Designing a nanobody against an ENTH domain

A tyrosine on a helix, with a histidine and a serine nearby, is the landmark of this site on an ENTH domain-containing protein from Pentapetalae. Beyond it lie acidic side chains, nonpolar patches and a short loop. All structures and outcomes here are computed predictions, untested by experiment.

Target sequence: MAEIAQATKKFSECSIAMNVLWTRLKEIDKNWRYVYKALVVLEYLVAHGSERAVDDIVEHTYHISSLTKFEYVEPNGKDVGINVRKKAEHIVSLLNDKDRIQEVRDKASANRENQDLHP

Starting nanobody: QVQLAESGGGLVQPGGSLRLSCSASGGTSNILVMGWYRQAPGKQRELVASILLIYSGSTNYADSVKGRFTISRDNVEKRVYLEMNNLKPEDTAVYYCNARTAFGEYWGQGTQVTVSS

Numbering runs sequentially along each chain, not by an antibody scheme. The binder begins with its first recognition loop, CDR1, near target E59, T61 and N96. CDR2 reaches from target D55 to K98 and R105, and CDR3 lies along target Y62 and S65. Each candidate changes the binder and is compared with the parent, the best design so far.

Candidate 1. Does L32->M + I54->F weaken or strengthen association with the target? Result: It is predicted to strengthen it, and this becomes the parent. In CDR1, leucine lay against target T61, whereas flexible methionine reaches V58 and N96. In CDR2, isoleucine touched target V58 and K98, whereas the broader phenylalanine covers N96, D97 and K98. Binder R100 gains a hydrogen bond to target H60, and binder E105 meets Y62, although binder N30 and Y55 lose hydrogen bonds to target N96 and R105. A closer fit around the target's loop may explain the gain, but neither change can be credited alone.

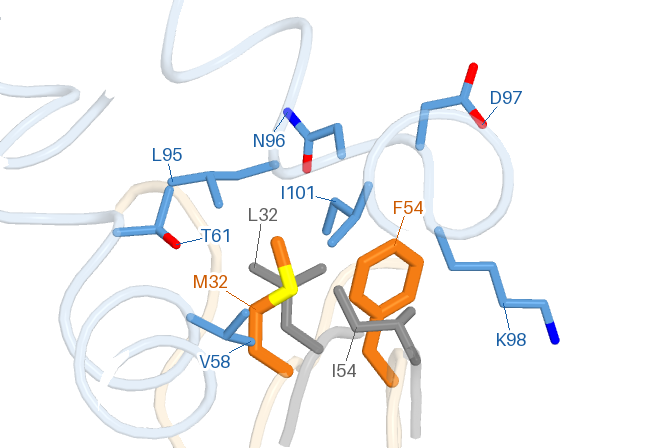
L32->M + I54->F near target V58, T61 and N96 to K98, with old side chains gray, new ones orange and target residues blue. In every panel, a dashed line is a polar contact in that particular model; the text follows the consensus of the predictions, so the two can differ.

Candidate 2. Would dropping F103->V from the panel mean missing a better binder? Result: Yes, it is predicted to bind better and becomes the parent. The CDR3 phenylalanine rested on target S65, while valine only grazes Y62 and S65. Less contact does not itself explain a gain; perhaps the smaller side chain lets the loop settle more easily.

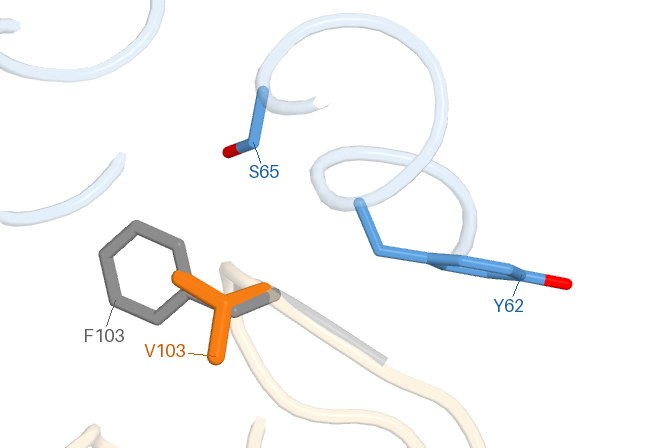
F103->V beside target Y62 and S65.

Candidate 3. Is binding preserved with V33->P? Result: No, predicted binding falls sharply. This CDR1 valine sits against target E59, and with proline the binder has no reliable placement. Proline restricts the backbone and removes its amide hydrogen, which may distort the end of the loop.

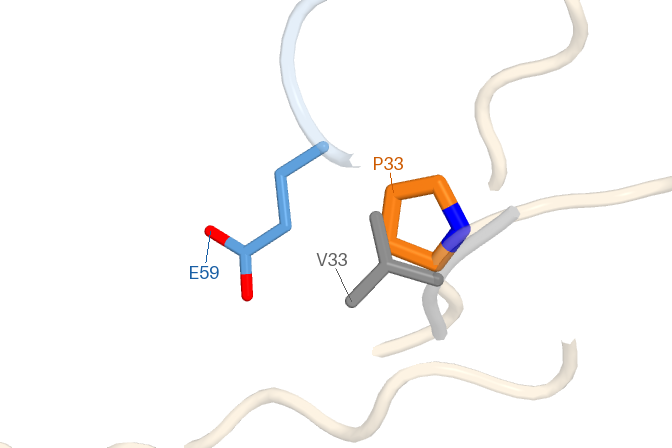
V33->P beside target E59.

Candidate 4. Does Y55->F + G104->D loosen or tighten the complex? Result: It is predicted to loosen it greatly. Binder Y55 in CDR2 lies on target V54, V58 and I101, and G104 in CDR3 just brushes Y62. The variant loses a hydroxyl and replaces flexible glycine with a charged residue. Its position is uncertain, and this pair alone cannot show which change matters.

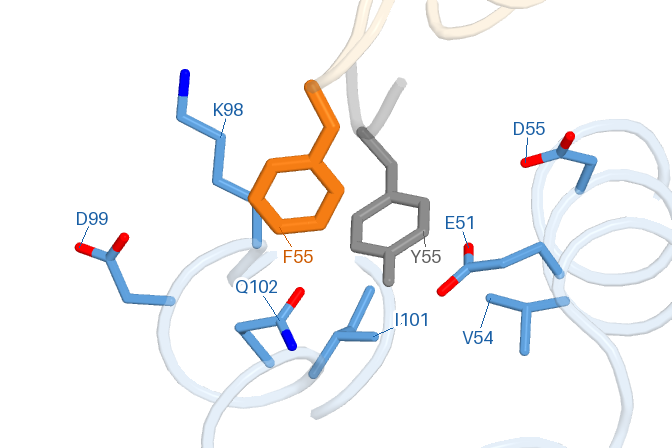
Y55->F laid onto the earlier design's pose, near target V54, D55 and I101.

Candidate 5. Would we miss a better binder by skipping M32->F + A102->L? Result: No, computed binding declines steeply, with no dependable pose. Binder M32 fits against target V58 and N96, while the backbone of A102 in CDR3 hydrogen-bonds to Y62 and S65. Both replacements are bulkier, so either could crowd a close fit.

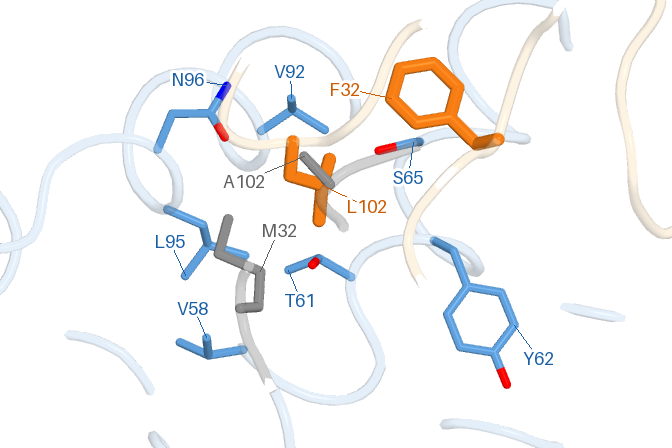
M32->F + A102->L near target V58, Y62, S65 and N96.

Candidate 6. Does binding survive Y55->F alone? Result: No, it is predicted to be much reduced, and the binder cannot be placed with confidence. Losing the hydroxyl is therefore enough to account for candidate 4. The parent's contacts do not explain why, since phenylalanine should also suit target V54, V58 and I101.

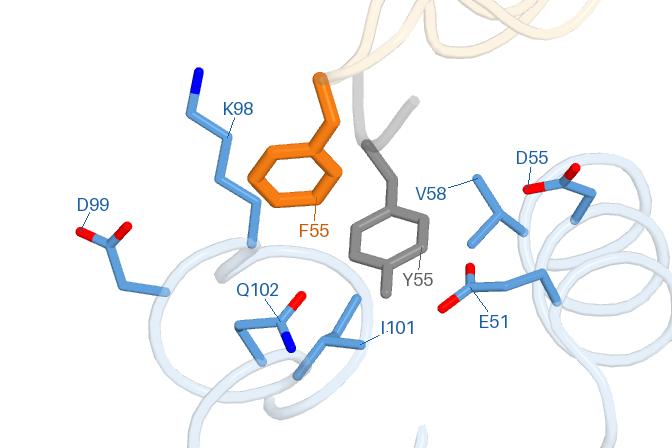
Y55->F laid onto the earlier design's pose, near target D55, V58 and I101.

Candidate 7. Does R100->W + A102->Y weaken or strengthen the association? Result: The prediction is far weaker binding, with no settled arrangement. In CDR3, R100 hydrogen-bonds to target H60 and leans on Y62, and A102 holds its backbone against the same helix. Two large rings may not fit there, and tryptophan is unlikely to reproduce arginine's bond.

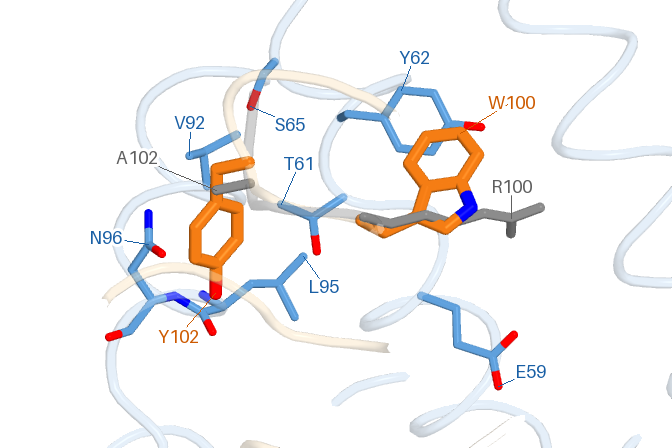
R100->W + A102->Y laid onto the earlier design's pose, near target E59, Y62 and S65.

Candidate 8. Would leaving out R100->I cost us a better binder? Result: No, it is expected to bind far worse, and its pose is doubtful. Isoleucine is nonpolar but cannot hydrogen-bond to target H60. This single change suggests that arginine's reach and polar tip matter, and its positive charge may also suit nearby target E59.

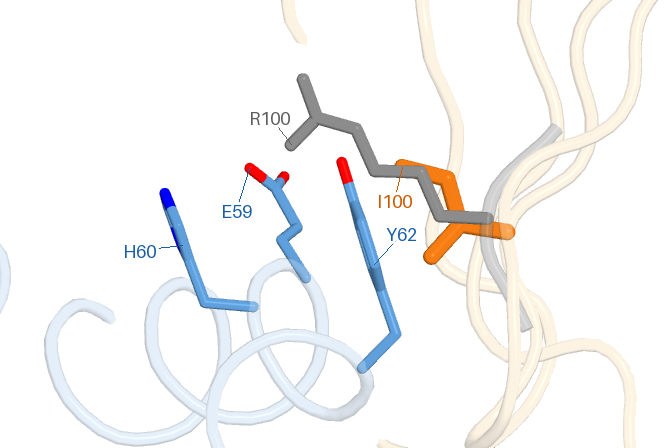
R100->I beside target E59, H60 and Y62.

Candidate 9. Is binding preserved with F54->T + G104->D? Result: No, the modelled binding is much poorer. Threonine gives up the ring's cover of target N96 to K98 and only skims V58 and K98, while binder D104 finds no lasting partner. Binder M32 loses its packing and R100 its bond to target H60. A new hydrogen bond from binder S50 to target E59 evidently does not compensate.

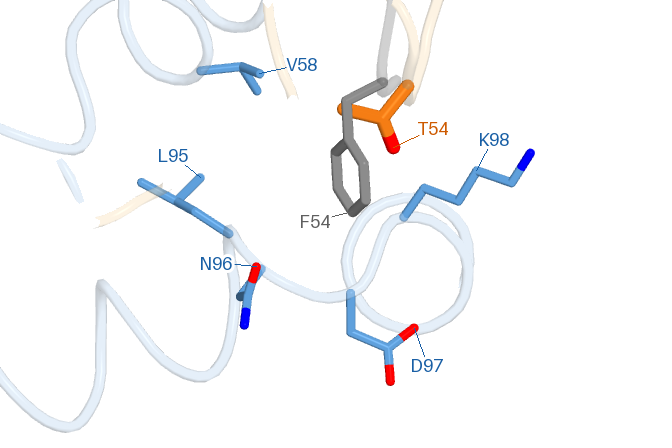
F54->T near target V58, N96, D97 and K98.

Candidate 10. Does R100->P make the association weaker or stronger? Result: Far weaker in the prediction, with no trustworthy pose. Like isoleucine, proline lacks the long polar side chain that reaches target H60 across Y62. It may also constrain the start of CDR3.

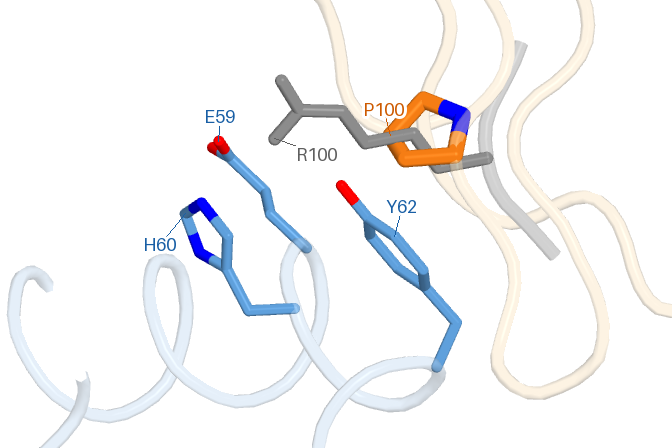
R100->P laid onto the earlier design's pose, beside target E59, H60 and Y62.

Candidate 11. If we set E105->L aside, do we lose a better binder? Result: No, predicted binding drops heavily and the placement becomes unclear. This CDR3 glutamate rests against target Y62. Leucine might seem a natural partner for a ring, so that contact does not explain the loss; glutamate's charge may help organize the loop.

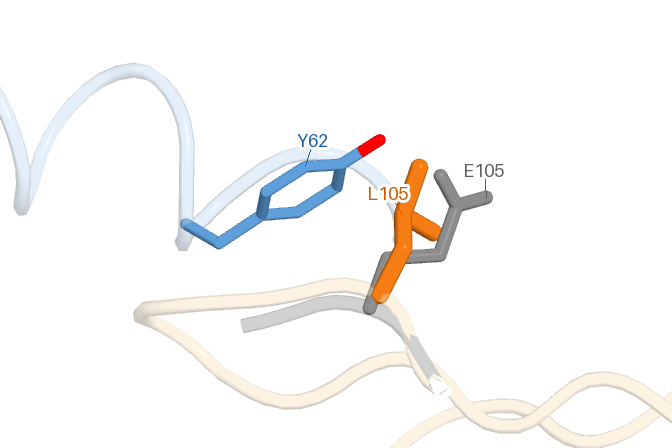
E105->L laid onto the earlier design's pose, beside target Y62.

Candidate 12. Does binding hold up with L52->F + T101->A? Result: No, it is computed to be far weaker, without a convincing pose. L52 in CDR2 fits against target D55 and E59, and T101 in CDR3 scarcely meets Y62. A ring could crowd the helix, or alanine could remove support within CDR3; the two effects are not separated.

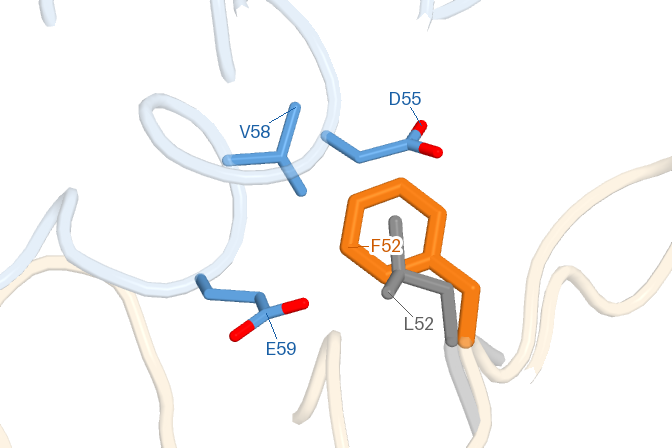
L52->F laid onto the earlier design's pose, near target D55, V58 and E59.

Candidate 13. Does S56->D + R100->V weaken or strengthen binding? Result: It weakens predicted binding severely and leaves the pose unresolved. S56 in CDR2 hydrogen-bonds to target D55, so aspartate would put two negative charges together. Valine also cannot keep arginine's bond to target H60. Either could be responsible.

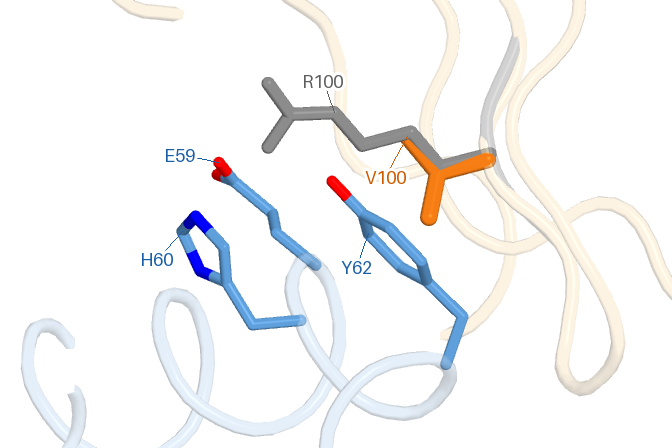
R100->V laid onto the earlier design's pose, beside target E59, H60 and Y62.

Candidate 14. Would omitting Y55->L mean overlooking a better binder? Result: No, it is predicted to bind much less well, with no secure placement. Leucine is chemically suited to target V54, V58 and I101, but lacks tyrosine's ring and hydroxyl. Together with Y55->F, this suggests that nonpolar character alone is insufficient.

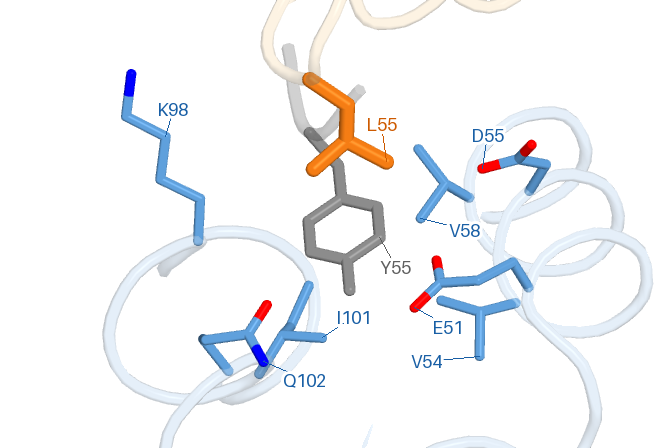
Y55->L laid onto the earlier design's pose, near target V54, V58 and I101.

Candidate 15. Is binding retained with N30->L + G104->D? Result: No, the prediction is much worse and gives no firm pose. N30 in CDR1 only brushes target N96, as G104 does Y62, and such light contacts do not explain the loss. Asparagine and glycine both allow unusual backbone angles, so loop shape may be involved.

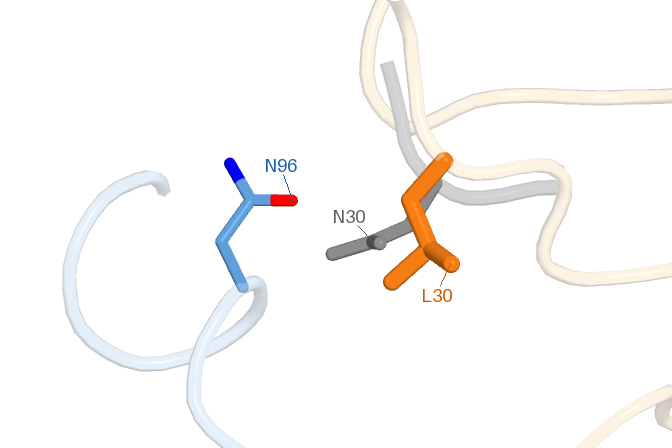
N30->L laid onto the earlier design's pose, beside target N96.

Candidate 16. Does F54->L + A102->M loosen or tighten the association? Result: It is expected to loosen it markedly, leaving the binder's position in doubt. Leucine offers less flat surface to target N96 to K98, while methionine adds bulk where the binder's backbone bonds to Y62 and S65. Both are plausible causes.

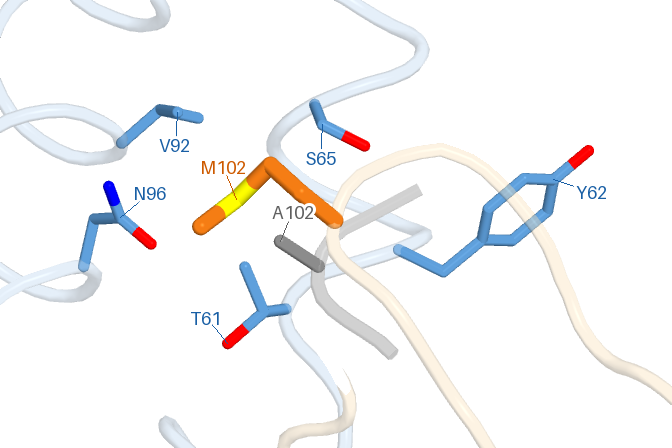
A102->M near target Y62, S65 and N96.

Candidate 17. Would discarding V33->Y + R100->M lose us a better binder? Result: No, modelled binding deteriorates greatly, and no reliable pose emerges. Tyrosine may be too large for valine's place against target E59. Methionine keeps much of arginine's length but lacks its polar tip for target H60.

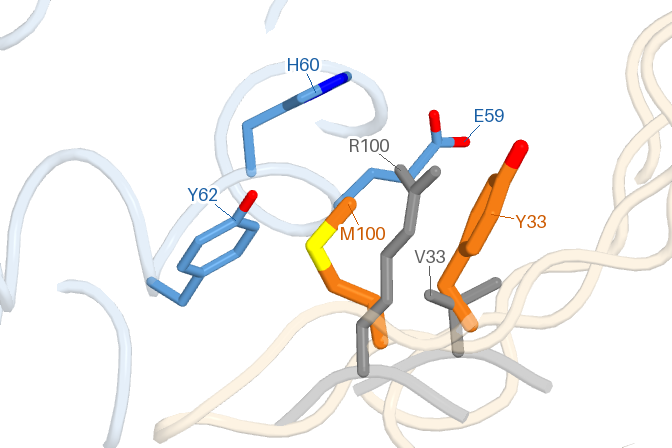
V33->Y + R100->M near target E59, H60 and Y62.

Candidate 18. Is binding preserved with F54->E + S58->R? Result: No, predicted binding is reduced. Glutamate loses the ring's packing on the target loop and only grazes V58 and K98. In CDR2, arginine replaces serine's hydrogen bond to target D55 with a salt bridge and packing, but approaches the like-charged target R52. Binder Y55 regains contact with target E51 and its bond to R105. These gains apparently fail to offset the costs.

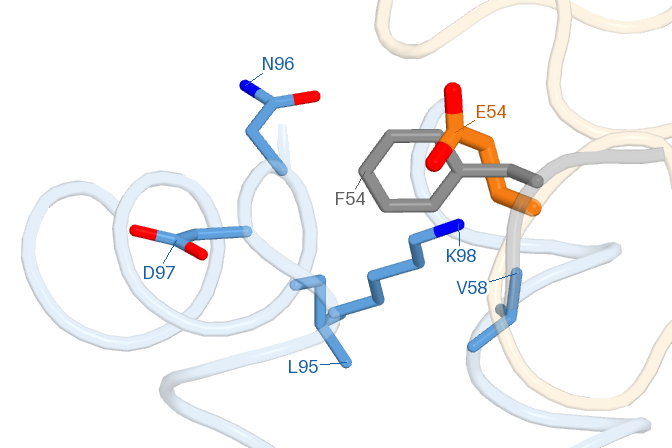
F54->E near target V58, N96, D97 and K98.

Candidate 19. Does N30->V + L52->I weaken or strengthen the association? Result: It is predicted to weaken it greatly. Valine loses even the faint contact with target N96. Isoleucine, which branches nearer the backbone than leucine, keeps target D55 but loses E59. Shape may thus matter even between isomers, though the change at binder position 30 could share the blame.

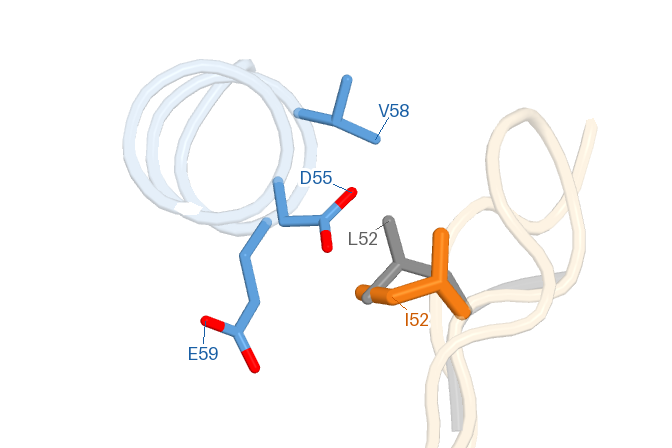
L52->I near target D55, V58 and E59.

The best design is candidate 2, carrying L32->M + I54->F + F103->V. It is predicted to bind far better than the start, with moderate confidence in its interface.

Final nanobody: QVQLAESGGGLVQPGGSLRLSCSASGGTSNIMVMGWYRQAPGKQRELVASILLFYSGSTNYADSVKGRFTISRDNVEKRVYLEMNNLKPEDTAVYYCNARTAVGEYWGQGTQVTVSS

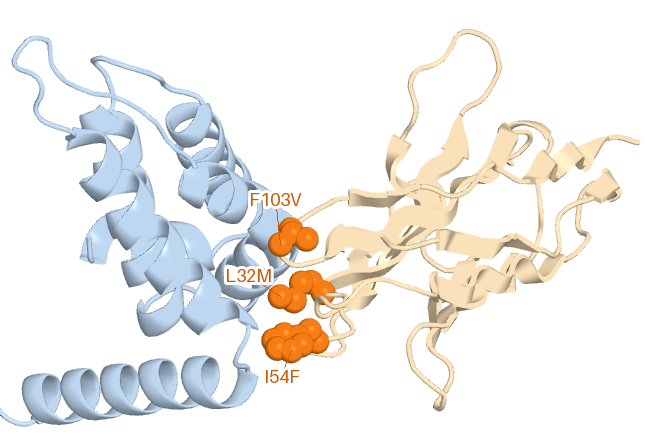
The whole final complex, with the target pale blue, the binder pale orange and side chains that differ from the start as orange spheres.

For this target, the predictions favor a flexible nonpolar methionine at binder position 32 against target V58 and N96, and a phenylalanine at 54 over N96 to K98; these two were introduced together. Binder position 55 favors tyrosine, hydroxyl included, on target V54, V58 and I101. Along the acidic stretch, the best design uses compact V33 and L52 against target E59, with S56 and S58 hydrogen-bonding to target D55.

Around target H60, Y62 and S65, the predictions favor CDR3 with arginine at 100, a small alanine at 102 whose backbone makes the bonds, valine over phenylalanine at 103, and glutamate at 105. They argue against proline at binder 33, nonpolar replacements for R100, leucine at 105, and phenylalanine or leucine at 55. Extra bulk at 32 or 102, smaller residues at 54, and aspartate at 56 or 104 also look unfavorable, though that evidence comes only from paired changes.